# A minibinder against an archaeal monooxygenase

A phenylalanine on the last strand of an archaeal antibiotic biosynthesis monooxygenase lay in the middle of this binding site, with a second phenylalanine beside it and arginine-bearing helices and loops nearby. The binder was an 87-residue miniprotein.

Target: MTITLIATMSIREGMMEDAKKALKEGVPKVLANEPGLLEYSPHTVGGKGNENLIIFYEIYKDQEAQKIHGENQRKFDFMHTFGRYVDRNVPVDFKFCSKIL

Starting binder: QLFDLENATPGQRAGLRQDESFVRQAQQMEVEQLDMHLNLVQDYLAMAQSPDDEDEEEAEDERLDPEAAQAILAALRRVIERRKAAA

The two are predicted to dock like this:
Amino acid sequence: MTITLIATMSIREGMMEDAKKALKEGVPKVLANEPGLLEYSPHTVGGKGNENLIIFYEIYKDQEAQKIHGENQRKFDFMHTFGRYVDRNVPVDFKFCSKIL
Amino acid sequence: QLFDLENATPGQRAGLRQDESFVRQAQQMEVEQLDMHLNLVQDYLAMAQSPDDEDEEEAEDERLDPEAAQAILAALRRVIERRKAAA
């Protein structure tokens, strides 16, 4: 039915504020353009050693909504700008989740 | 296509680490999730390769090597095929 995804990315040293600015400008545009994207919220992570992490909490209506989101990422300039801030030396992690409640 | 790690550029080393991670994730996922995982990886790799015309010199050094991206996808597709055949 719905698809829940937790995506964890690391931001390049010294670029977290630039990354946050890109997300603040771009995430509302993604949500406005994708009615099947029910939740799309980046978060910083607390605790020592997590200073450069961003976690995206994402809920898609179905697999088609997830496919549409991926296709749209190339269309939005902020995704290209945000992508530059991602530390490519740290693997990106994708976890598909199921709500307990 | 494998790279020699001792002579790899920073972009090639990053690609090899991402290859191992994405393949490991696919080995641990439910079979029903594998097509969505492949789509996520394809979209991430496209984002990681996209040039930014305004910062090309900096982006070029940090950009994922296209050959590394293709190797990641080939390895991932091979794992997915094996997982689906065994299911």

Every structure and binding effect described here was computed, and none was measured. Each step made a pair of mutations in the current lead, the best binder up to that point, and was compared with it.

## The aromatic strand and neighbouring helix

Step 1 was M29Q+D43E. Binder Met29 had rested on target Phe94 and Phe96, while Asp43 touched target Gly70 and formed a salt bridge with Arg74. The variant was predicted to bind much more weakly. No reliable pose emerged, so a cost from losing methionine's nonpolar cover is only a guess.

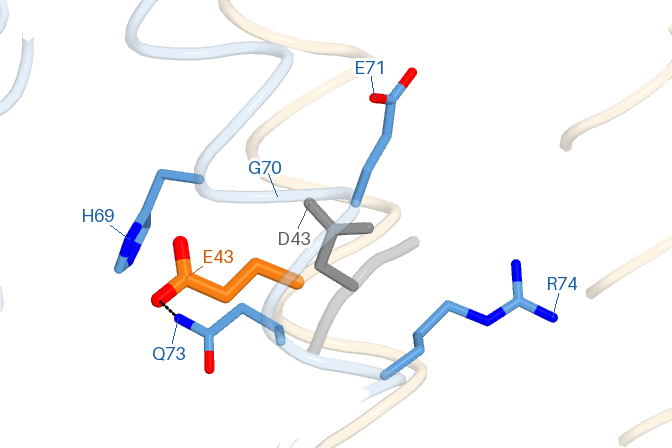
D43E near target Gly70, Gln73 and Arg74, with the old side chain gray, the new one orange and target residues blue. In every panel, a dashed line is a polar contact in that particular model; the discussion ignores those that don't recur across predictions.

Step 2, F22W+V41S, changed a helix 1 phenylalanine lying against target Val92 and Phe94, and a helix 2 valine grazing Phe94. Predicted binding weakened. Trp22 hydrogen-bonded to the target's Val92 backbone, but binder Arg17, Gln18 and Gln25 each lost a bond to the target backbone. The larger ring may have displaced helix 1.

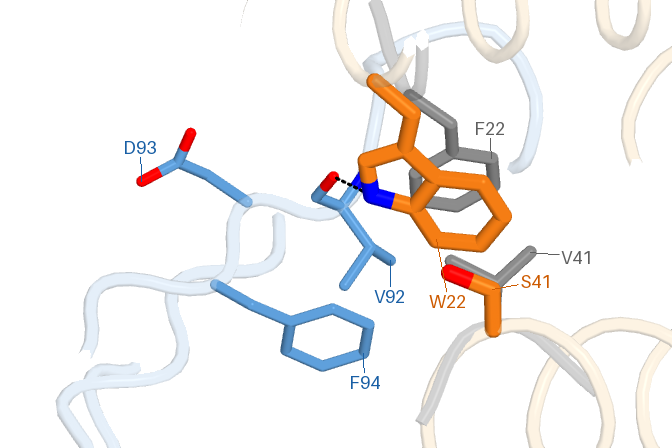
F22W+V41S beside target Val92, Asp93 and Phe94.

In step 3, L40A+D52P replaced a leucine contacting target Leu5, Phe94 and Phe96, and a loop aspartate paired with target Arg84. This design was predicted to bind more tightly and became the current lead. Ala40 kept only Phe94, and Pro52 had no lasting contact. However, binder His37 and Val41 now packed on Phe94, and the Met36 backbone bonded to target Gln66. A smaller side chain perhaps let helix 2 settle closer, though the proline could also have contributed.

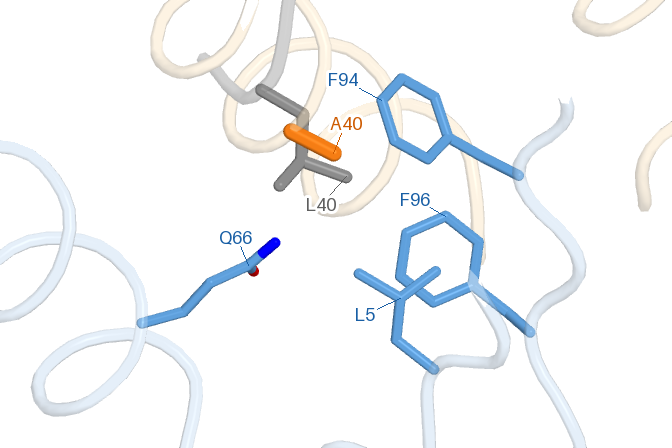
L40A among target Leu5, Gln66, Phe94 and Phe96.

Step 4 tried H37F+Q42E, where binder His37 had touched target Phe94 and Gln42 had no steady partner. Predicted binding was about the same, and the lead stayed. Phe37 reached both target phenylalanines and Glu42 brushed Arg74, without evident benefit.

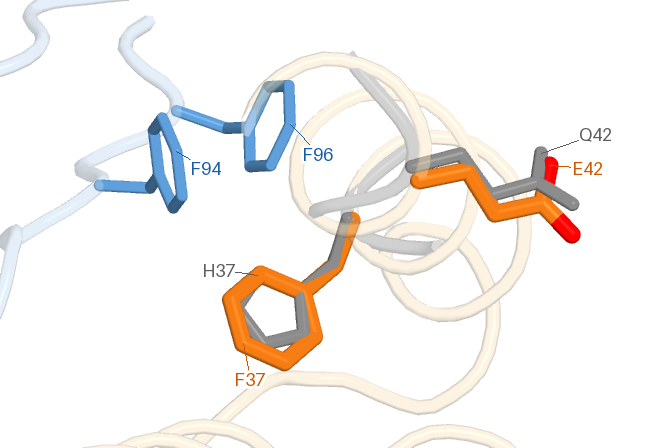
H37F+Q42E, with target Phe94 and Phe96.

Step 5 was Q33V+A40V. Binder Gln33 had packed on target Phe96 and bonded to its backbone, and Ala40 had touched Phe94. The pair was predicted to bind more weakly. Val33 could not make that hydrogen bond, and although Val40 reached Phe96, binder Met36 lost its bond to target Gln66. Either the lost glutamine or extra bulk at 40 could be responsible.

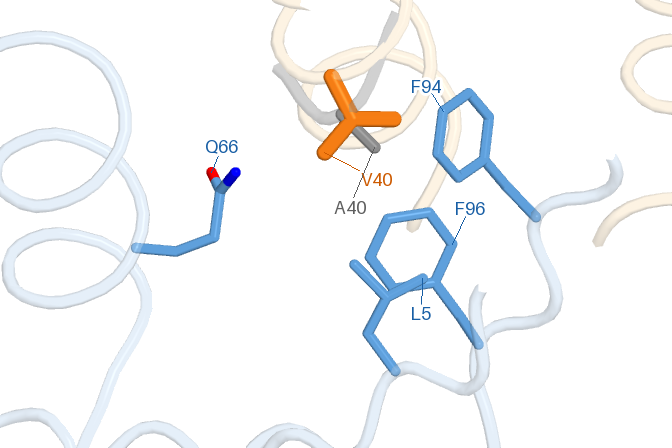
A40V among target Leu5, Gln66, Phe94 and Phe96.

## The strand edge and helical face

Step 6, Q18K+Q25E, altered helix 1 glutamines that bonded to the target backbone: Gln18 at Val90, while packing on Pro91, and Gln25 at Val92 and Phe94. Much weaker binding was predicted. Lys18 shifted to target Arg88, and Glu25 sat near target Asp93. Glutamate lacks the amide's hydrogen-bond donor, and its charge probably repelled the aspartate.

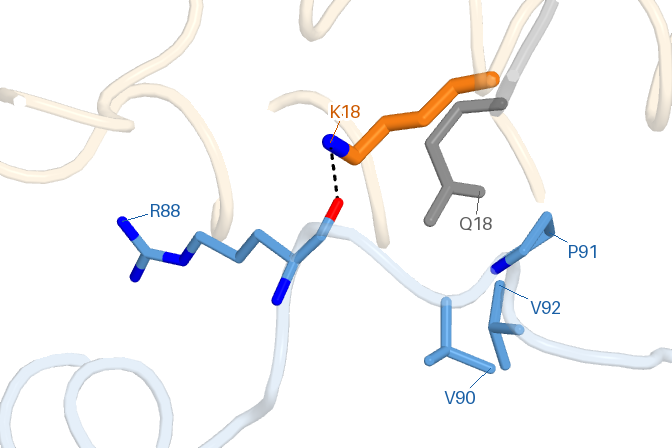
Q18K near target Arg88, Val90, Pro91 and Val92.

Step 7 brought D43S+D53P. Binder Asp43 now only skimmed the target helix around Gly70 and Gln73, while Asp53 formed a salt bridge with target Arg84. The variant was predicted to bind more tightly and took over as lead. Ser43 packed on Gln73 and Pro53 on Arg84, and binder Asn39 and Ser50 gained hydrogen bonds to target Gln66 and His80, respectively. A small neutral residue may fit this helix better, and proline may have steadied the loop.

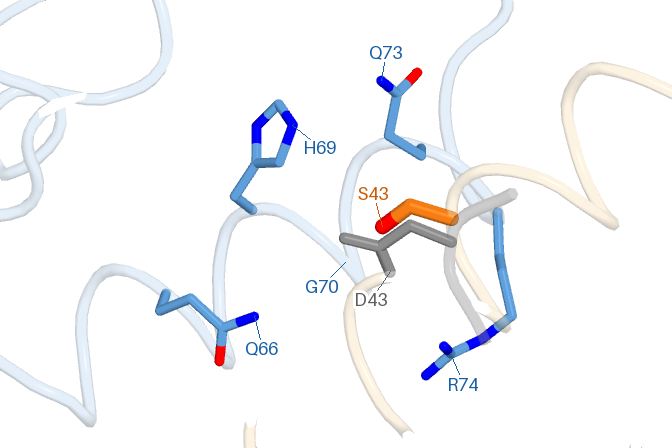
D43S facing target Gln66, His69, Gly70, Gln73 and Arg74.

In step 8, S21I+A40L enlarged binder residues resting on target Pro91 and Phe94, respectively. The result was predicted to bind far more weakly. Ile21 still touched Pro91 and Leu40 regained target Leu5 and Phe96, but binder Gln18 and Gln25 lost bonds to the target backbone. Added bulk plausibly propped the binder away, consistent with steps 3 and 5, although position 40 never changed alone.

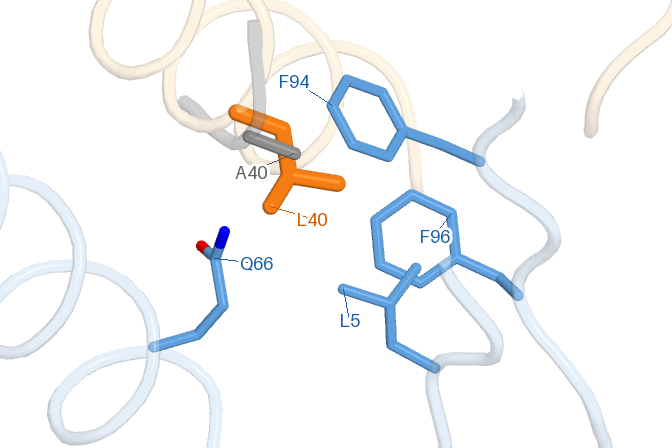
A40L among target Leu5, Gln66, Phe94 and Phe96.

Step 9 was H37F+S50T. Binder His37 had lain on target Phe94, and Ser50 had hydrogen-bonded to target His80. The prediction showed little change, so neither was kept. Phe37 again added Phe96, while Thr50 traded the His80 bond for a backbone bond to target Arg88. Gains and losses may have balanced.

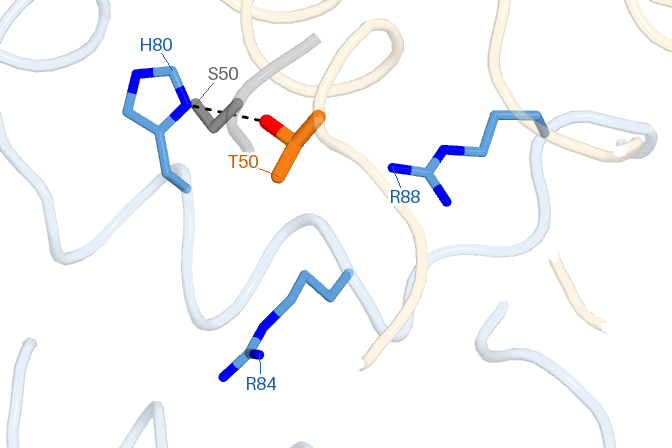
S50T near target His80, Arg84 and Arg88.

## The rim and the flanks of the core

Step 10, Q12E+A14I, changed binder Gln12, which had no steady contact, and Ala14, which touched target Arg88. Predicted binding held level, as did the lead. Glu12 found no partner, and Ile14 simply kept Arg88. Binder Gln18 lost bonds to the target backbone, possibly offset by new loop contacts.

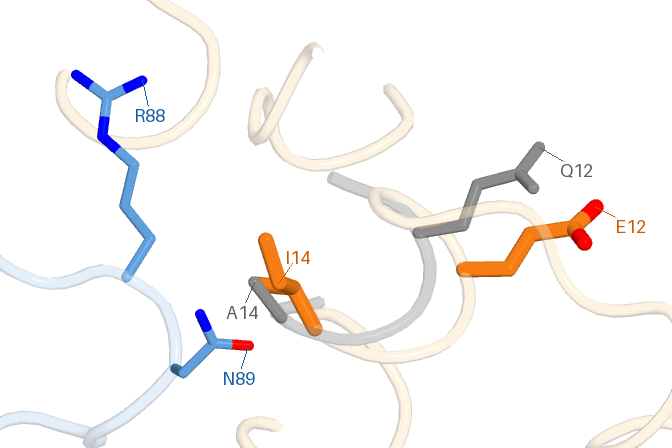
A14I+Q12E, with target Arg88 and Asn89.

Step 11 made E56Q+E58V in the binder's loop, where Glu56 had paired with target Arg84 and Glu58 had grazed target Arg12 and Met15. Binding was predicted to be essentially unchanged, and the pair was dropped. Gln56 turned to target Met15 and Asp18, while Val58 remained marginal. That salt bridge appeared replaceable.

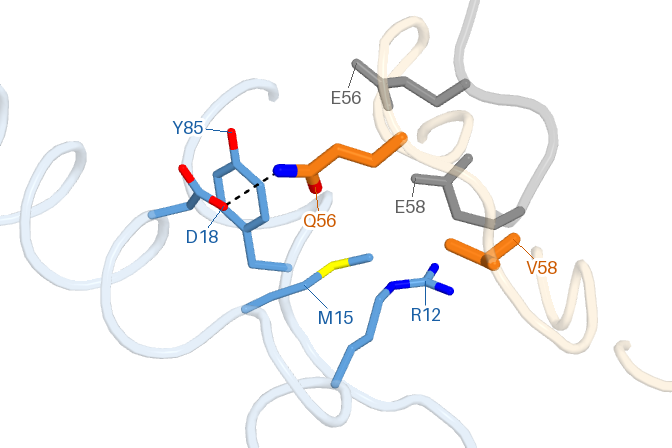
E56Q+E58V near target Arg12, Met15, Asp18 and Tyr85, with the old binder laid onto the new pose.

Step 12 was F22V+M29R. Binder Phe22 had covered target Val92 and Phe94, and Met29 had covered Phe96. This variant was predicted to bind much more weakly, and it had no dependable pose. Shrinking one nonpolar side chain and charging the other may have spoiled the cover over the strand.

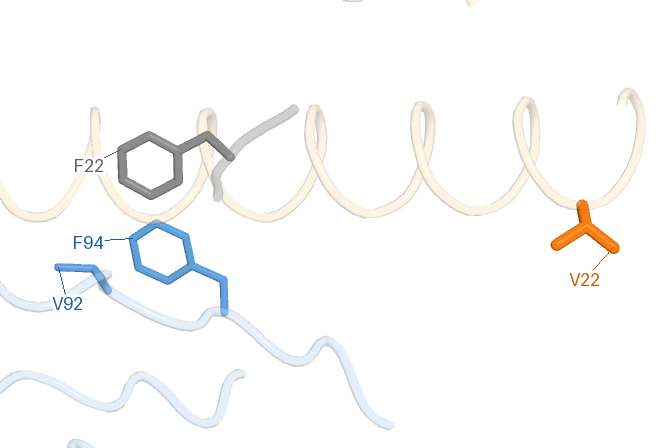
F22V near target Val92 and Phe94, with the variant laid onto the earlier design's pose.

Step 13 introduced N39D+A46Y. Binder Asn39 had bonded to the backbone and side chain of target Gln66, and Ala46 had touched target Arg74. Weaker binding was predicted. Tyr46 packed on target Gln73, Arg74 and His80 and added hydrogen bonds, but Asp39 lost those to Gln66. Losing the amide donor may have outweighed the gains, or the tyrosine itself may have fitted poorly.

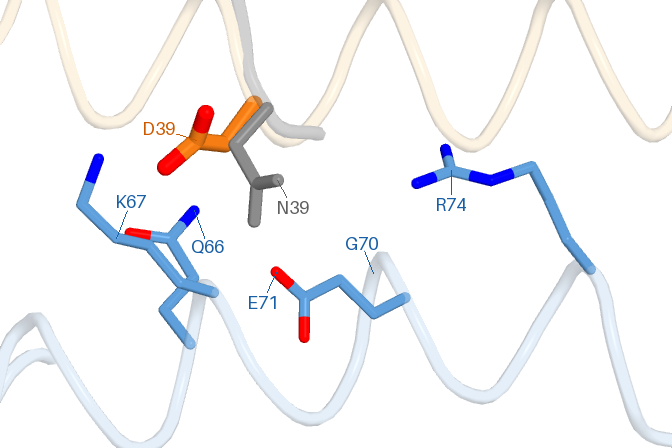
N39D facing target Gln66, Lys67, Gly70, Glu71 and Arg74.

## Around Pro91, His80 and Arg74

Step 14 was Q18M+H37W. Binder Gln18 had bonded to the target backbone at Arg88, Val90 and Val92 and touched Pro91, while His37 lay on Phe94. The design was predicted to bind more tightly and became the current lead. Met18 packed on Arg88 and Pro91, binder Arg17 and Phe22 joined it on Pro91, and Trp37 spanned Phe94 and Phe96. Nonpolar packing seems to have more than replaced the lost hydrogen bonds.

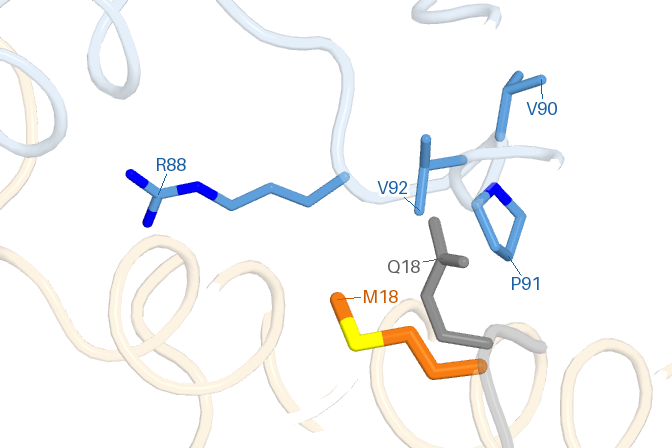
Q18M near target Arg88, Val90, Pro91 and Val92.

Step 15, M18Q+S50T, changed the methionine on target Arg88 and Pro91, and the serine bonded to target His80 and Arg88. Predicted binding became weaker. Gln18 bonded to the Arg88 backbone, but it left Pro91, as did binder Arg17 and Phe22. Thr50 packed on His80 and bonded to Arg88. Since S50T had belonged to a neutral pair in step 9, losing methionine was the likelier cause.

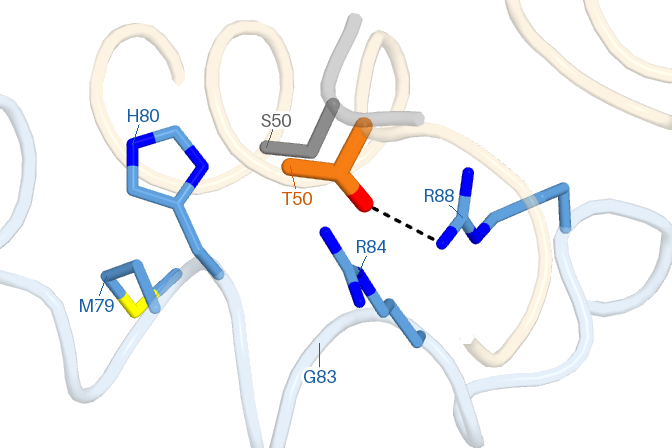
S50T near target Met79, His80, Gly83, Arg84 and Arg88.

Step 16 combined S50T+P51Y. Binder Ser50 had the same partners, and Pro51 had skimmed target Arg84 and Arg88. No appreciable change in binding was predicted, and the lead stood. Thr50 packed on target His80 without the hydrogen bonds, and Tyr51 made only glancing contacts, suggesting a tolerant stretch of loop.

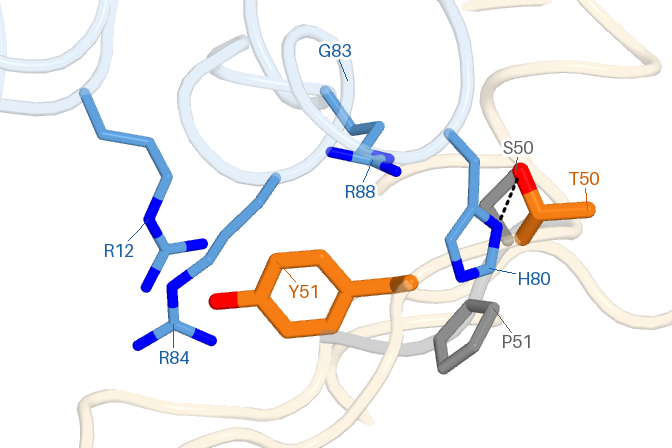
P51Y+S50T near target Arg12, His80, Gly83, Arg84 and Arg88.

In step 17, Q42E+A74D changed binder Gln42, which lay on target Arg74, and binder Ala74, in helix 3 with no steady target contact. The variant was predicted to bind about as well and was not adopted. Glu42 formed a salt bridge with Arg74, while binder Asp74 remained unpartnered. Competition from water may have limited the bridge's value.

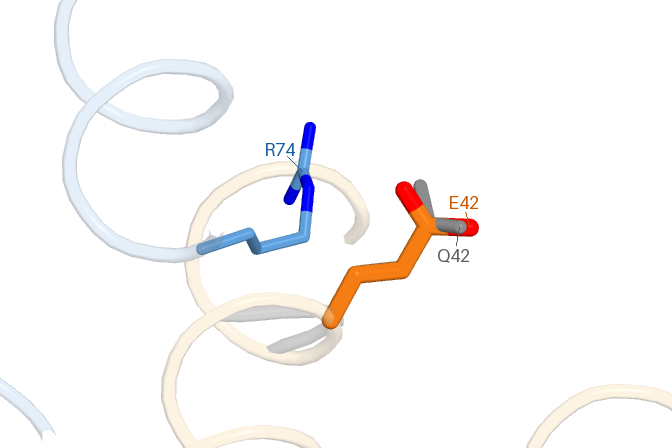
Q42E beside target Arg74.

## The whole interface

The best design came from step 14 and carried Q18M+H37W+L40A+D43S+D52P+D53P. It was predicted to bind much more tightly than the starting binder, with a confidently modelled interface.

Final binder: QLFDLENATPGQRAGLRMDESFVRQAQQMEVEQLDMWLNAVQSYLAMAQSPPPEDEEEAEDERLDPEAAQAILAALRRVIERRKAAA

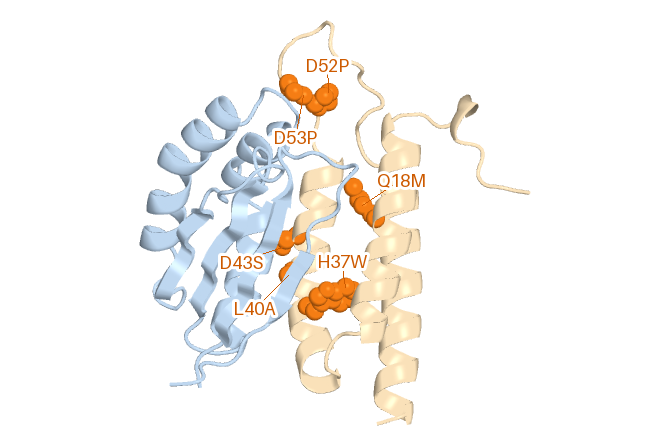
The final complex, with the target pale blue, the binder pale orange and side chains that differ from the start as orange spheres.

The predictions favored nonpolar cover along the target's Pro91, Val92, Phe94 and Phe96, supplied by binder Met18, Phe22, Met29, Met36 and Trp37. Met18 had the clearest individual support, though all mutations were tested in pairs. Small residues were favored at binder position 40, over target Phe94, and position 43, facing target Gly70 and Gln73. Neutral amides suited binder positions 25 and 39, which bonded to the target backbone at Val92 and Gln66. Prolines were accommodated at binder positions 52 and 53, near target Arg84, and individual salt bridges to the target's arginines seemed dispensable.

The predictions argued against pairs that added bulk at binder positions 21, 40 or 46, resized Phe22, made Met29 polar, or put an acid at 25 or 39. Above all, they favored side chains that fitted closely without disturbing their neighbours' contacts.